The target, a zinc-finger domain-containing protein from a Gammaproteobacteria bacterium: MIKRQNLKILKNHETSISCDGDSVSGRHPKIFLTLKDGSAECYYCGKLFVTEDTHEKYLNKARKNFKKNKKNV

The starting binder, a nanobody: QVQLVESGGGLVQAGGSLRLSCAASGSISSFNDMGWYRQAPGKQRELVAVILLFGTTEYADSVEGRSTISSDNAKNTVYLQLSSLKPEDTAVYYCNALKYLSILSDDAVDYWGQGTQVTVSS

Computed backbone of the complex, before any changes:
Amino acid sequence: MIKRQNLKILKNHETSISCDGDSVSGRHPKIFLTLKDGSAECYYCGKLFVTEDTHEKYLNKARKNFKKNKKNV
Amino acid sequence: QVQLVESGGGLVQAGGSLRLSCAASGSISSFNDMGWYRQAPGKQRELVAVILLFGTTEYADSVEGRSTISSDNAKNTVYLQLSSLKPEDTAVYYCNALKYLSILSDDAVDYWGQGTQVTVSS
Repeated sequence: MIKRQNLKILKNHETSISCDGDSVSGRHPKIFLTLKDGSAECYYCGKLFVTEDTHEKYLNKARKNFKKNKKNV
Repeated sequence: QVQLVESGGGLVQAGGSLRLSCAASGSISSFNDMGWYRQAPGKQRELVAVILLFGTTEYADSVEGRSTISSDNAKNTVYLQLSSLKPEDTAVYYCNALKYLSILSDDAVDYWGQGTQVTVSS
């Protein structure tokens, strides 16, 4: 799977996660993030954390949008 | 401000290949979906290929098997490799990027590049 941005998929039961960056995006102070509606984004490095269910919902939404008419330009 | 800059277009003979690039810059650090559309003279803009936030790709039937969309994880850059080009692939190719207000929201902001001309001669 090719990733366009820094992201991680979490198990559905996870409600929080910590982030201190990585070697590619650089380290930052460790922070703790609470998932909201199955996702969280780190305000230091932009890493996106998404539960399995939220990932599936996003895919379903994106595929519907792809199959419908193009968005207004 | 967000800018999308396409490159890699040009004149190519039928059967040839081109690689289009779209670099995103500006105040947004990431996009959810990025893709390529094209518009031939007198026709509506049509989707060519899209790469989703998690790397899933989708292709229009007209280019499936002859195109590959990919991305550079570090640079907010997407590429479209076109091969086995046909005269009907002649069009202006536009990069599109989309940022949702939240990952599950239907509300999003679309960004478009200026376009790059691809001309396929027989």

In the starting model, the nanobody's CDR loops covered a target helix bearing Y58, K61 and F66, neighboring strand residues L7 and L48, and R4 and Q5 near the N-terminus. Numbering runs sequentially along each chain rather than following an antibody scheme. Mutations are always in the binder, and the partners they touch are the target's. All structures and effects here were computed, not measured, with each outcome reflecting how a predicted interface was rated.

## Variant 1: D33I, L52F, L53T

In CDR1, D33 hydrogen-bonded to target Y58. In CDR2, L52 lay against Y58 and A62, while L53 touched Q5, L48 and Y58. Mutating all three gave a predicted loss. No reliable pose emerged, and the damage could not be assigned to one mutation.

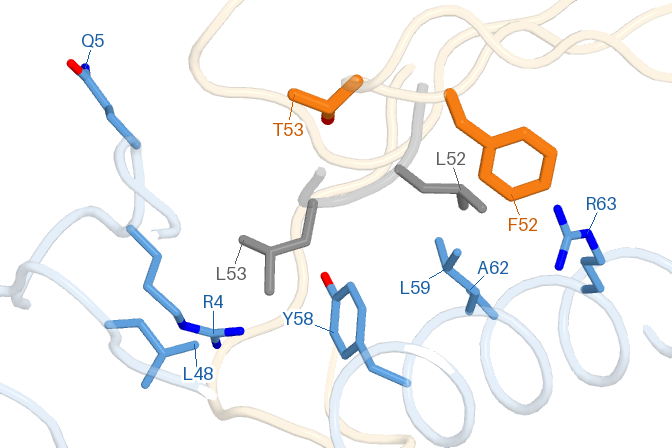
L52F and L53T near target Q5, L48, Y58 and A62, with old side chains gray, new ones orange and target residues blue. The close-ups each come from a single predicted structure, whose polar contacts are dashed; the text counts only contacts that most of the models share.

## Variant 2: D33N

This mutation swapped the carboxylate bonded to target Y58 for an amide of similar size. The variant scored below the starting design, with an uncertain pose. A charged aspartate probably accepts the tyrosine's hydrogen bond better than asparagine does.

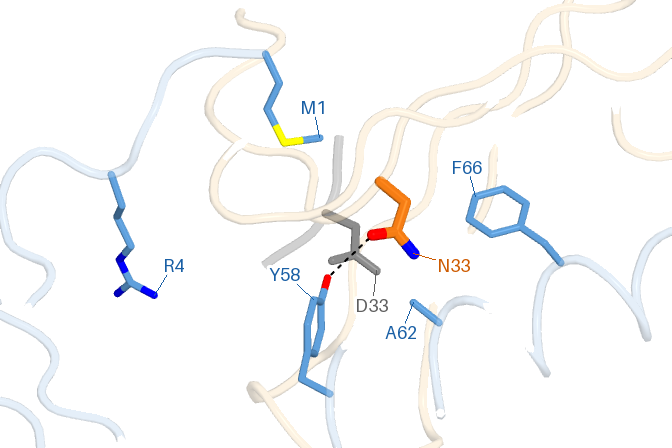
D33N near target R4, Y58 and A62.

## Variant 3: D33E, I51T, T56I, Y100W

Besides D33, these mutations replaced I51, against target R4; T56, grazing L59; and CDR3's Y100, which touched K61 and hydrogen-bonded to N65. Predicted binding was weaker, and the binder could not be placed reliably. Glutamate's extra length may have misplaced the charge, though the other mutations could equally be responsible.

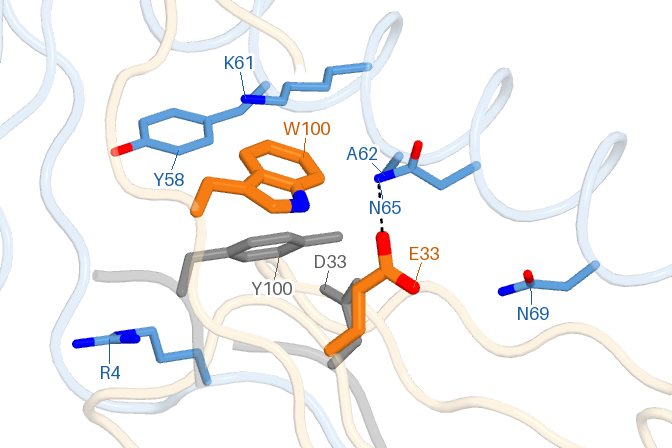
Y100W and D33E near target Y58, K61 and N65.

## Variant 4: F31R, F54W, L104Y

The backbone of F31 bonded to target R4. F54 nestled among target L7, V50, H55 and Y58, and L104 rested on T54, K57 and Y58. The variant scored level with the start, but its pose was too uncertain to show how the bulkier residues fitted.

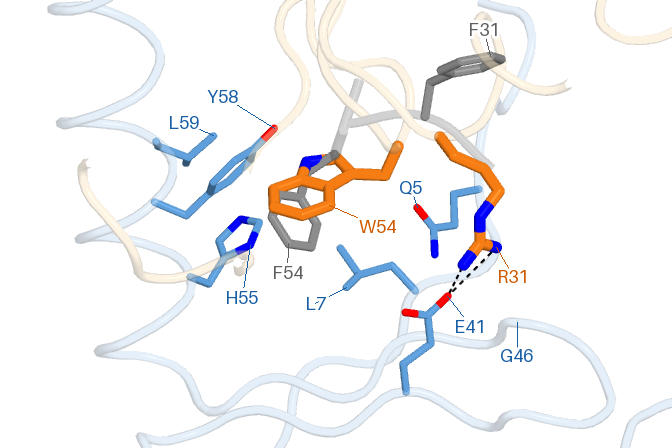
F54W and F31R near target Q5, L7, E41 and H55.

## Variant 5: F54Y

Here the ring at that same CDR2 position acquired a hydroxyl. Predicted binding was essentially unchanged. Tyrosine kept target L7 and H55 but left V50 and Y58, suggesting that those latter contacts were dispensable.

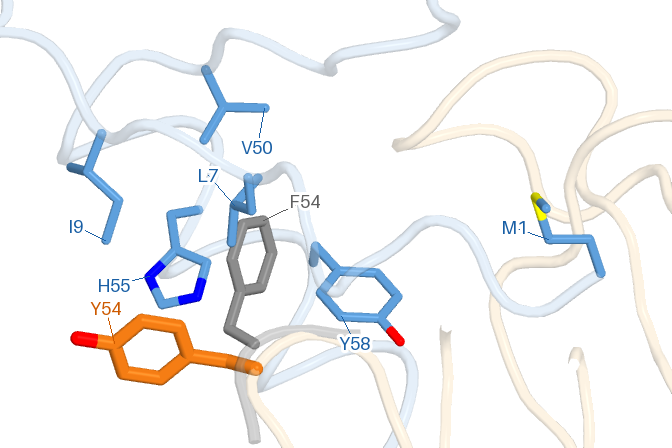
F54Y near target L7, V50, H55 and Y58.

## Variant 6: S30N, T57I, Y59R

S30 hydrogen-bonded to target Q5, T57 had no steady partner, and Y59 brushed F66. Together the mutations produced a predicted gain, and this variant became the current lead.

N30 and R59 made no lasting contact, and I57 only grazed target I2. Elsewhere, binder L52 reached F66, L53 traded Q5 for L7, and F54 traded Y58 for K8. CDR2 may have settled more favorably, but no single mutation could be credited.

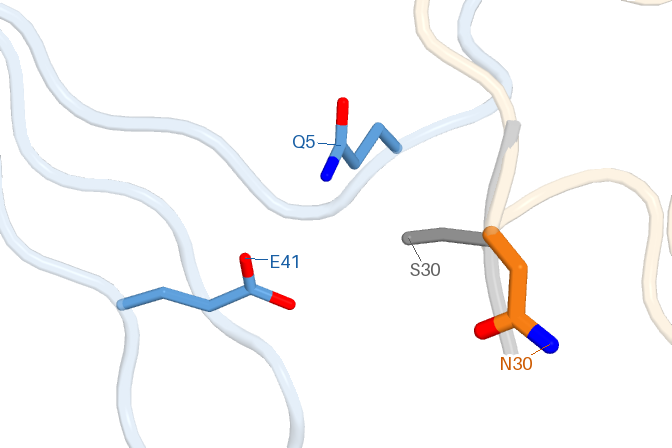
S30N near target Q5 and E41.

## Variant 7: F31Y, L53T, Y100F, S105T

The backbones of F31 and S105 bonded to target R4 and K61, respectively. L53 touched L7, L48 and Y58, while Y100 touched Y58 and K61 and bonded to N65. The result was a predicted tie with the current lead.

T53 lost L7 and L48, and F100 retained only Y58. However, Y31 hydrogen-bonded to E41, T53 made a backbone bond with Q5, and binder N32 engaged K3 and R4. New polar contacts may have offset lost packing.

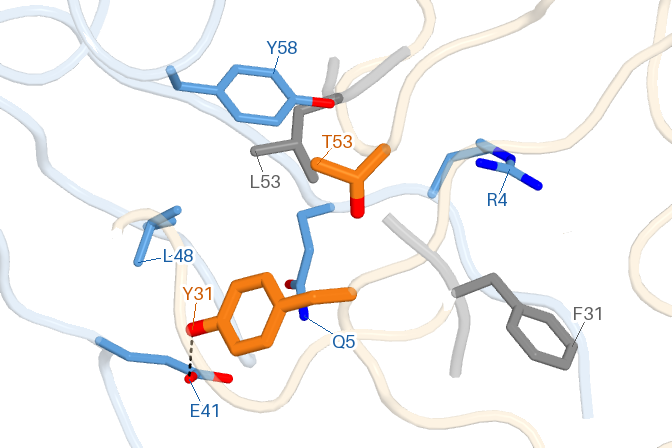
L53T and F31Y near target Q5, E41, L48 and Y58, with the old binder laid onto the new pose.

## Variant 8: N32H, D33Y, F54Y, Y100R

N32 only skimmed target R4, L48 and Y58, whereas D33 bonded to Y58 and touched F66. F54 covered the patch around L7, and Y100 lay along the helix. This combination scored below the current lead and lacked a dependable pose. Removing D33 was a plausible cause, though not isolated here.

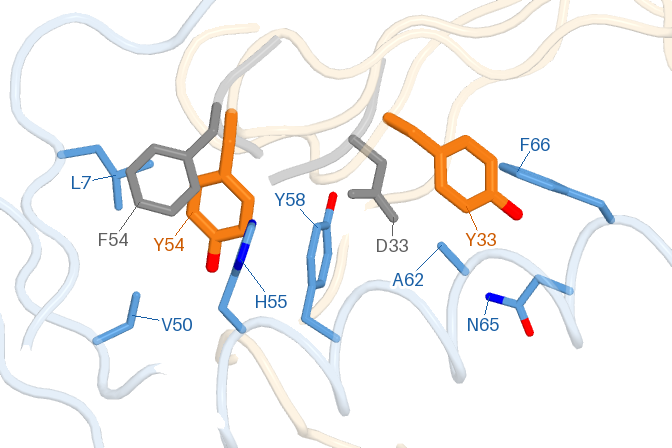
F54Y and D33Y near target L7, H55, Y58 and F66.

## Variant 9: N32D

This mutation placed a negative charge on the CDR1 residue that skimmed target R4. Predicted binding was stronger, and N32D joined the current lead.

D32 formed a salt bridge with R4 and a backbone hydrogen bond to K3, while binder N73 bonded to the backbone of I2. Complementing this basic segment apparently outweighed both a lost salt bridge from binder D110 to target K70 and the approach of binder K99 to the like-charged R4.

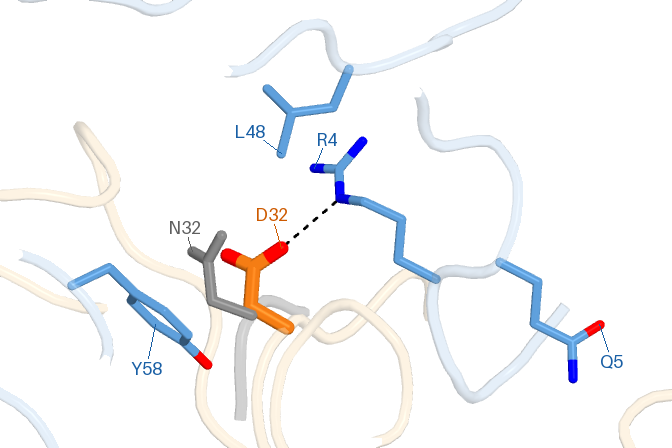
N32D near target R4, Q5 and Y58.

## Variant 10: M34V

M34, in CDR1, lay against target I2 and K3. Shortening it to valine brought a predicted gain, and the mutation was kept. V34 preserved both contacts, and the binder's framework residue V78 now met I2. The smaller side chain probably let that isoleucine settle closer to the framework.

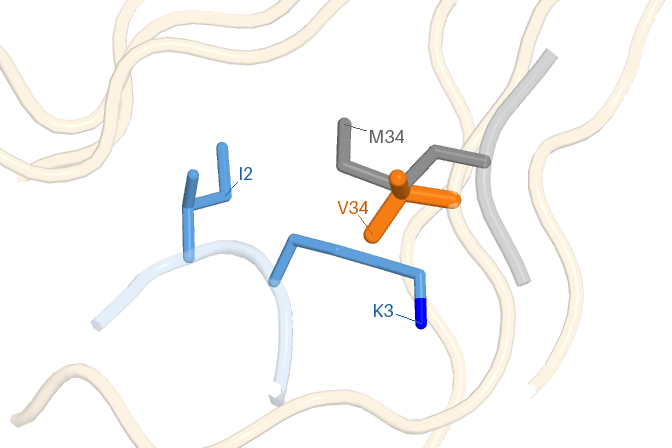
M34V beside target I2 and K3.

## Variant 11: S29V

S29 lightly touched target M1 and I2. With valine there, the variant scored below the current lead.

V29 merely brushed M1. Binder N30 and F31 gained hydrogen bonds to M1's backbone, but F54 lost K8, T56 lost L59 and I103 lost Y58. A closer grip on the terminus may have cost packing elsewhere in this background.

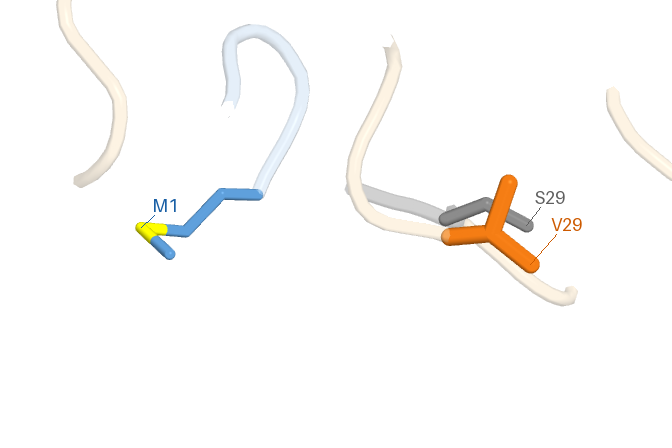
S29V beside target M1.

## Variant 12: L53T

L53 bridged target L7, L48 and Y58. Introduced alone, the shorter, polar threonine caused a large predicted loss.

T53 hydrogen-bonded to K3 and Y58 but no longer reached either leucine, and binder F54 slipped off K8 and I9. Hydrogen bonds apparently could not replace this hydrophobic packing here. The tie in variant 7 may have depended on its other mutations or its earlier background.

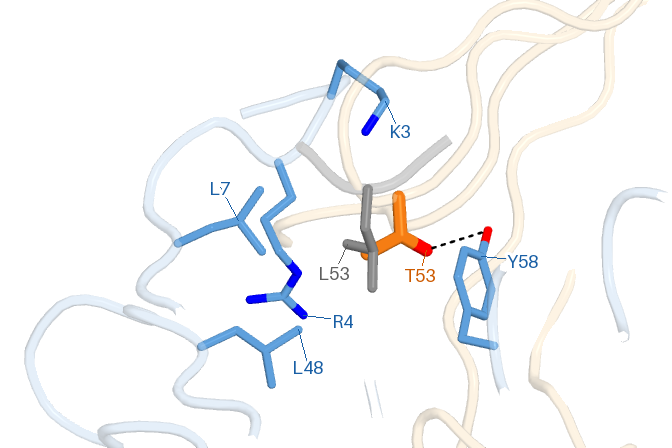
L53T near target K3, L7, L48 and Y58.

## Variant 13: V109Y

V109, in CDR3, had no steady partner on the target. Tyrosine left predicted binding about where it was. It found no partner either, presumably lying too far from the interface.

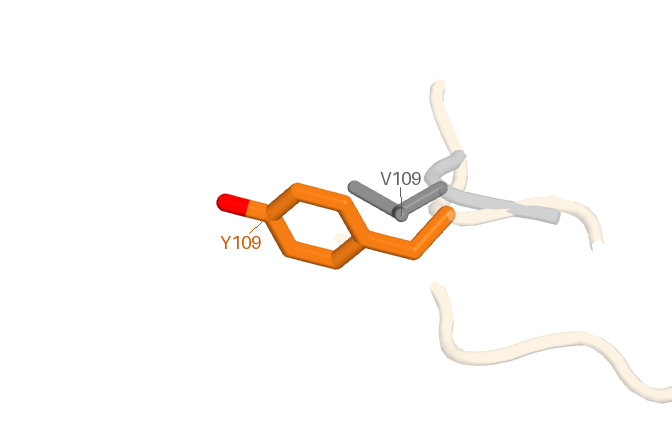
V109Y, with no target residue close enough to be drawn.

## Variant 14: L104G

This mutation removed the side chain resting on target T54, K57 and Y58. The variant scored about even with the current lead.

Glycine only grazed the helix, and binder I103 and S105 lost their backbone bonds to K61. In possible compensation, binder D106 formed a salt bridge with K61, and I103 moved from target V50 to L48.

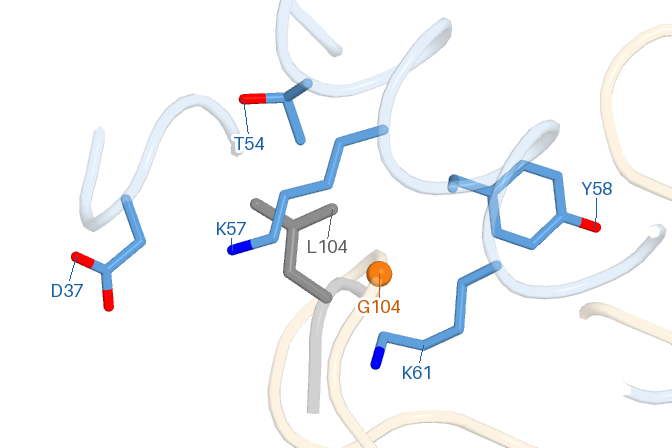
L104G near target T54, K57, Y58 and K61.

## Variant 15: F31Y, F54Y, L104R, D106Q

F31 touched target I2 and bonded to R4's backbone, F54 covered the L7 patch, L104 lay on the helix, and D106 brushed K61 and N65. Predicted binding was much weaker, with no trustworthy pose. Adding arginine and removing aspartate near target K57 and K61 may have created repulsion, but neither mutation was tested alone.

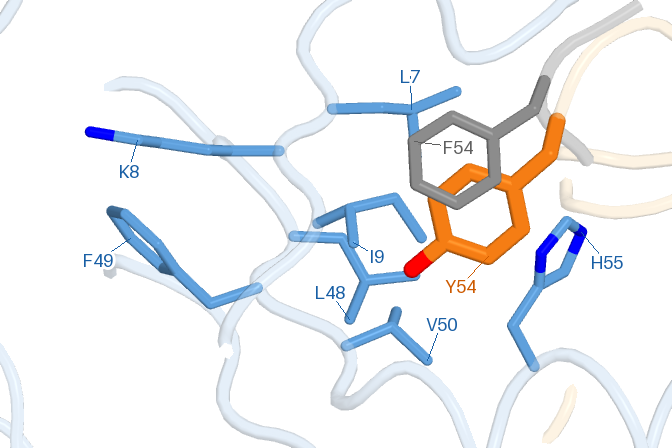
F54Y near target L7, I9, V50 and H55, with the variant laid onto the earlier design's pose.

## Variant 16: S29V, F54Q, L98I, S102G

S29 grazed target M1 and I2, and F54 touched target L7, K8, I9, V50 and H55. In CDR3, L98 had no steady partner and S102 brushed D37. The combination scored above the current lead and replaced it.

V29, N30 and F31 all hydrogen-bonded to M1's backbone. Q54 kept L7, I9 and H55, binder L53 gained H55, and I98 and G102 made no steady contact. Since S29V alone had been a predicted loss, its companions may have allowed the terminal bonds at less cost to packing.

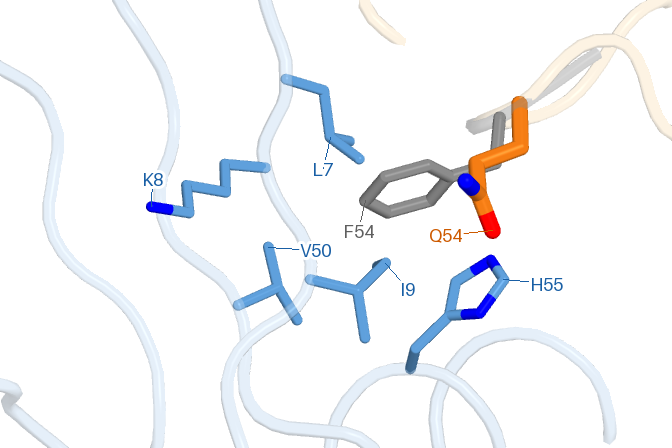
F54Q near target L7, I9 and H55.

## The design and its target

Variant 16 was the best overall, scoring far above the start with a confidently predicted interface. It carried S29V, S30N, N32D, M34V, F54Q, T57I, Y59R, L98I and S102G.

Its sequence: QVQLVESGGGLVQAGGSLRLSCAASGSIVNFDDVGWYRQAPGKQRELVAVILLQGTIERADSVEGRSTISSDNAKNTVYLQLSSLKPEDTAVYYCNAIKYLGILSDDAVDYWGQGTQVTVSS

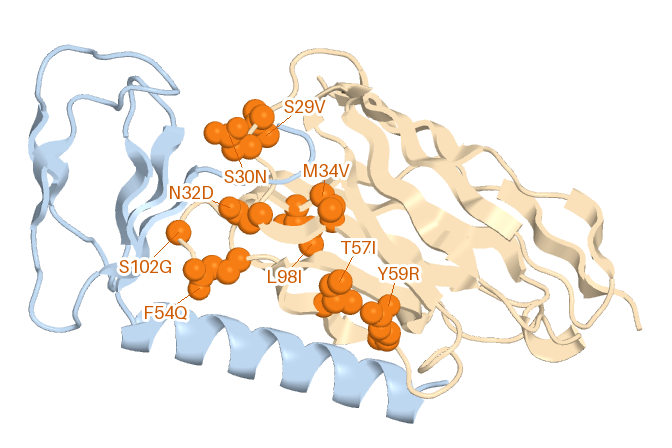
The whole final complex, with the target pale blue, the binder pale orange and side chains differing from the start as orange spheres.

The predictions favored a binder that held both the target's N-terminus and the surface around Y58. At the terminus, they favored CDR1 backbone bonds to M1 through R4, an aspartate at binder position 32 facing R4, and a compact hydrophobic residue at 34 beside I2 and K3. Target Y58 was best served by aspartate at 33 and by leucine at 53, which also reached target L7 and L48. Binder L47, V50 and L52 supplied nonpolar cover for target F66, while acidic E58 and D106 paired with target R63 and K61.

Binder position 54 needed no aromatic ring in the final context, and 104 and 109 offered latitude. The predictions argued against replacing D33, since every variant that did so scored lower, against trading L53's packing for hydrogen bonds alone, and, more tentatively, against adding positive charge beside target K57 and K61.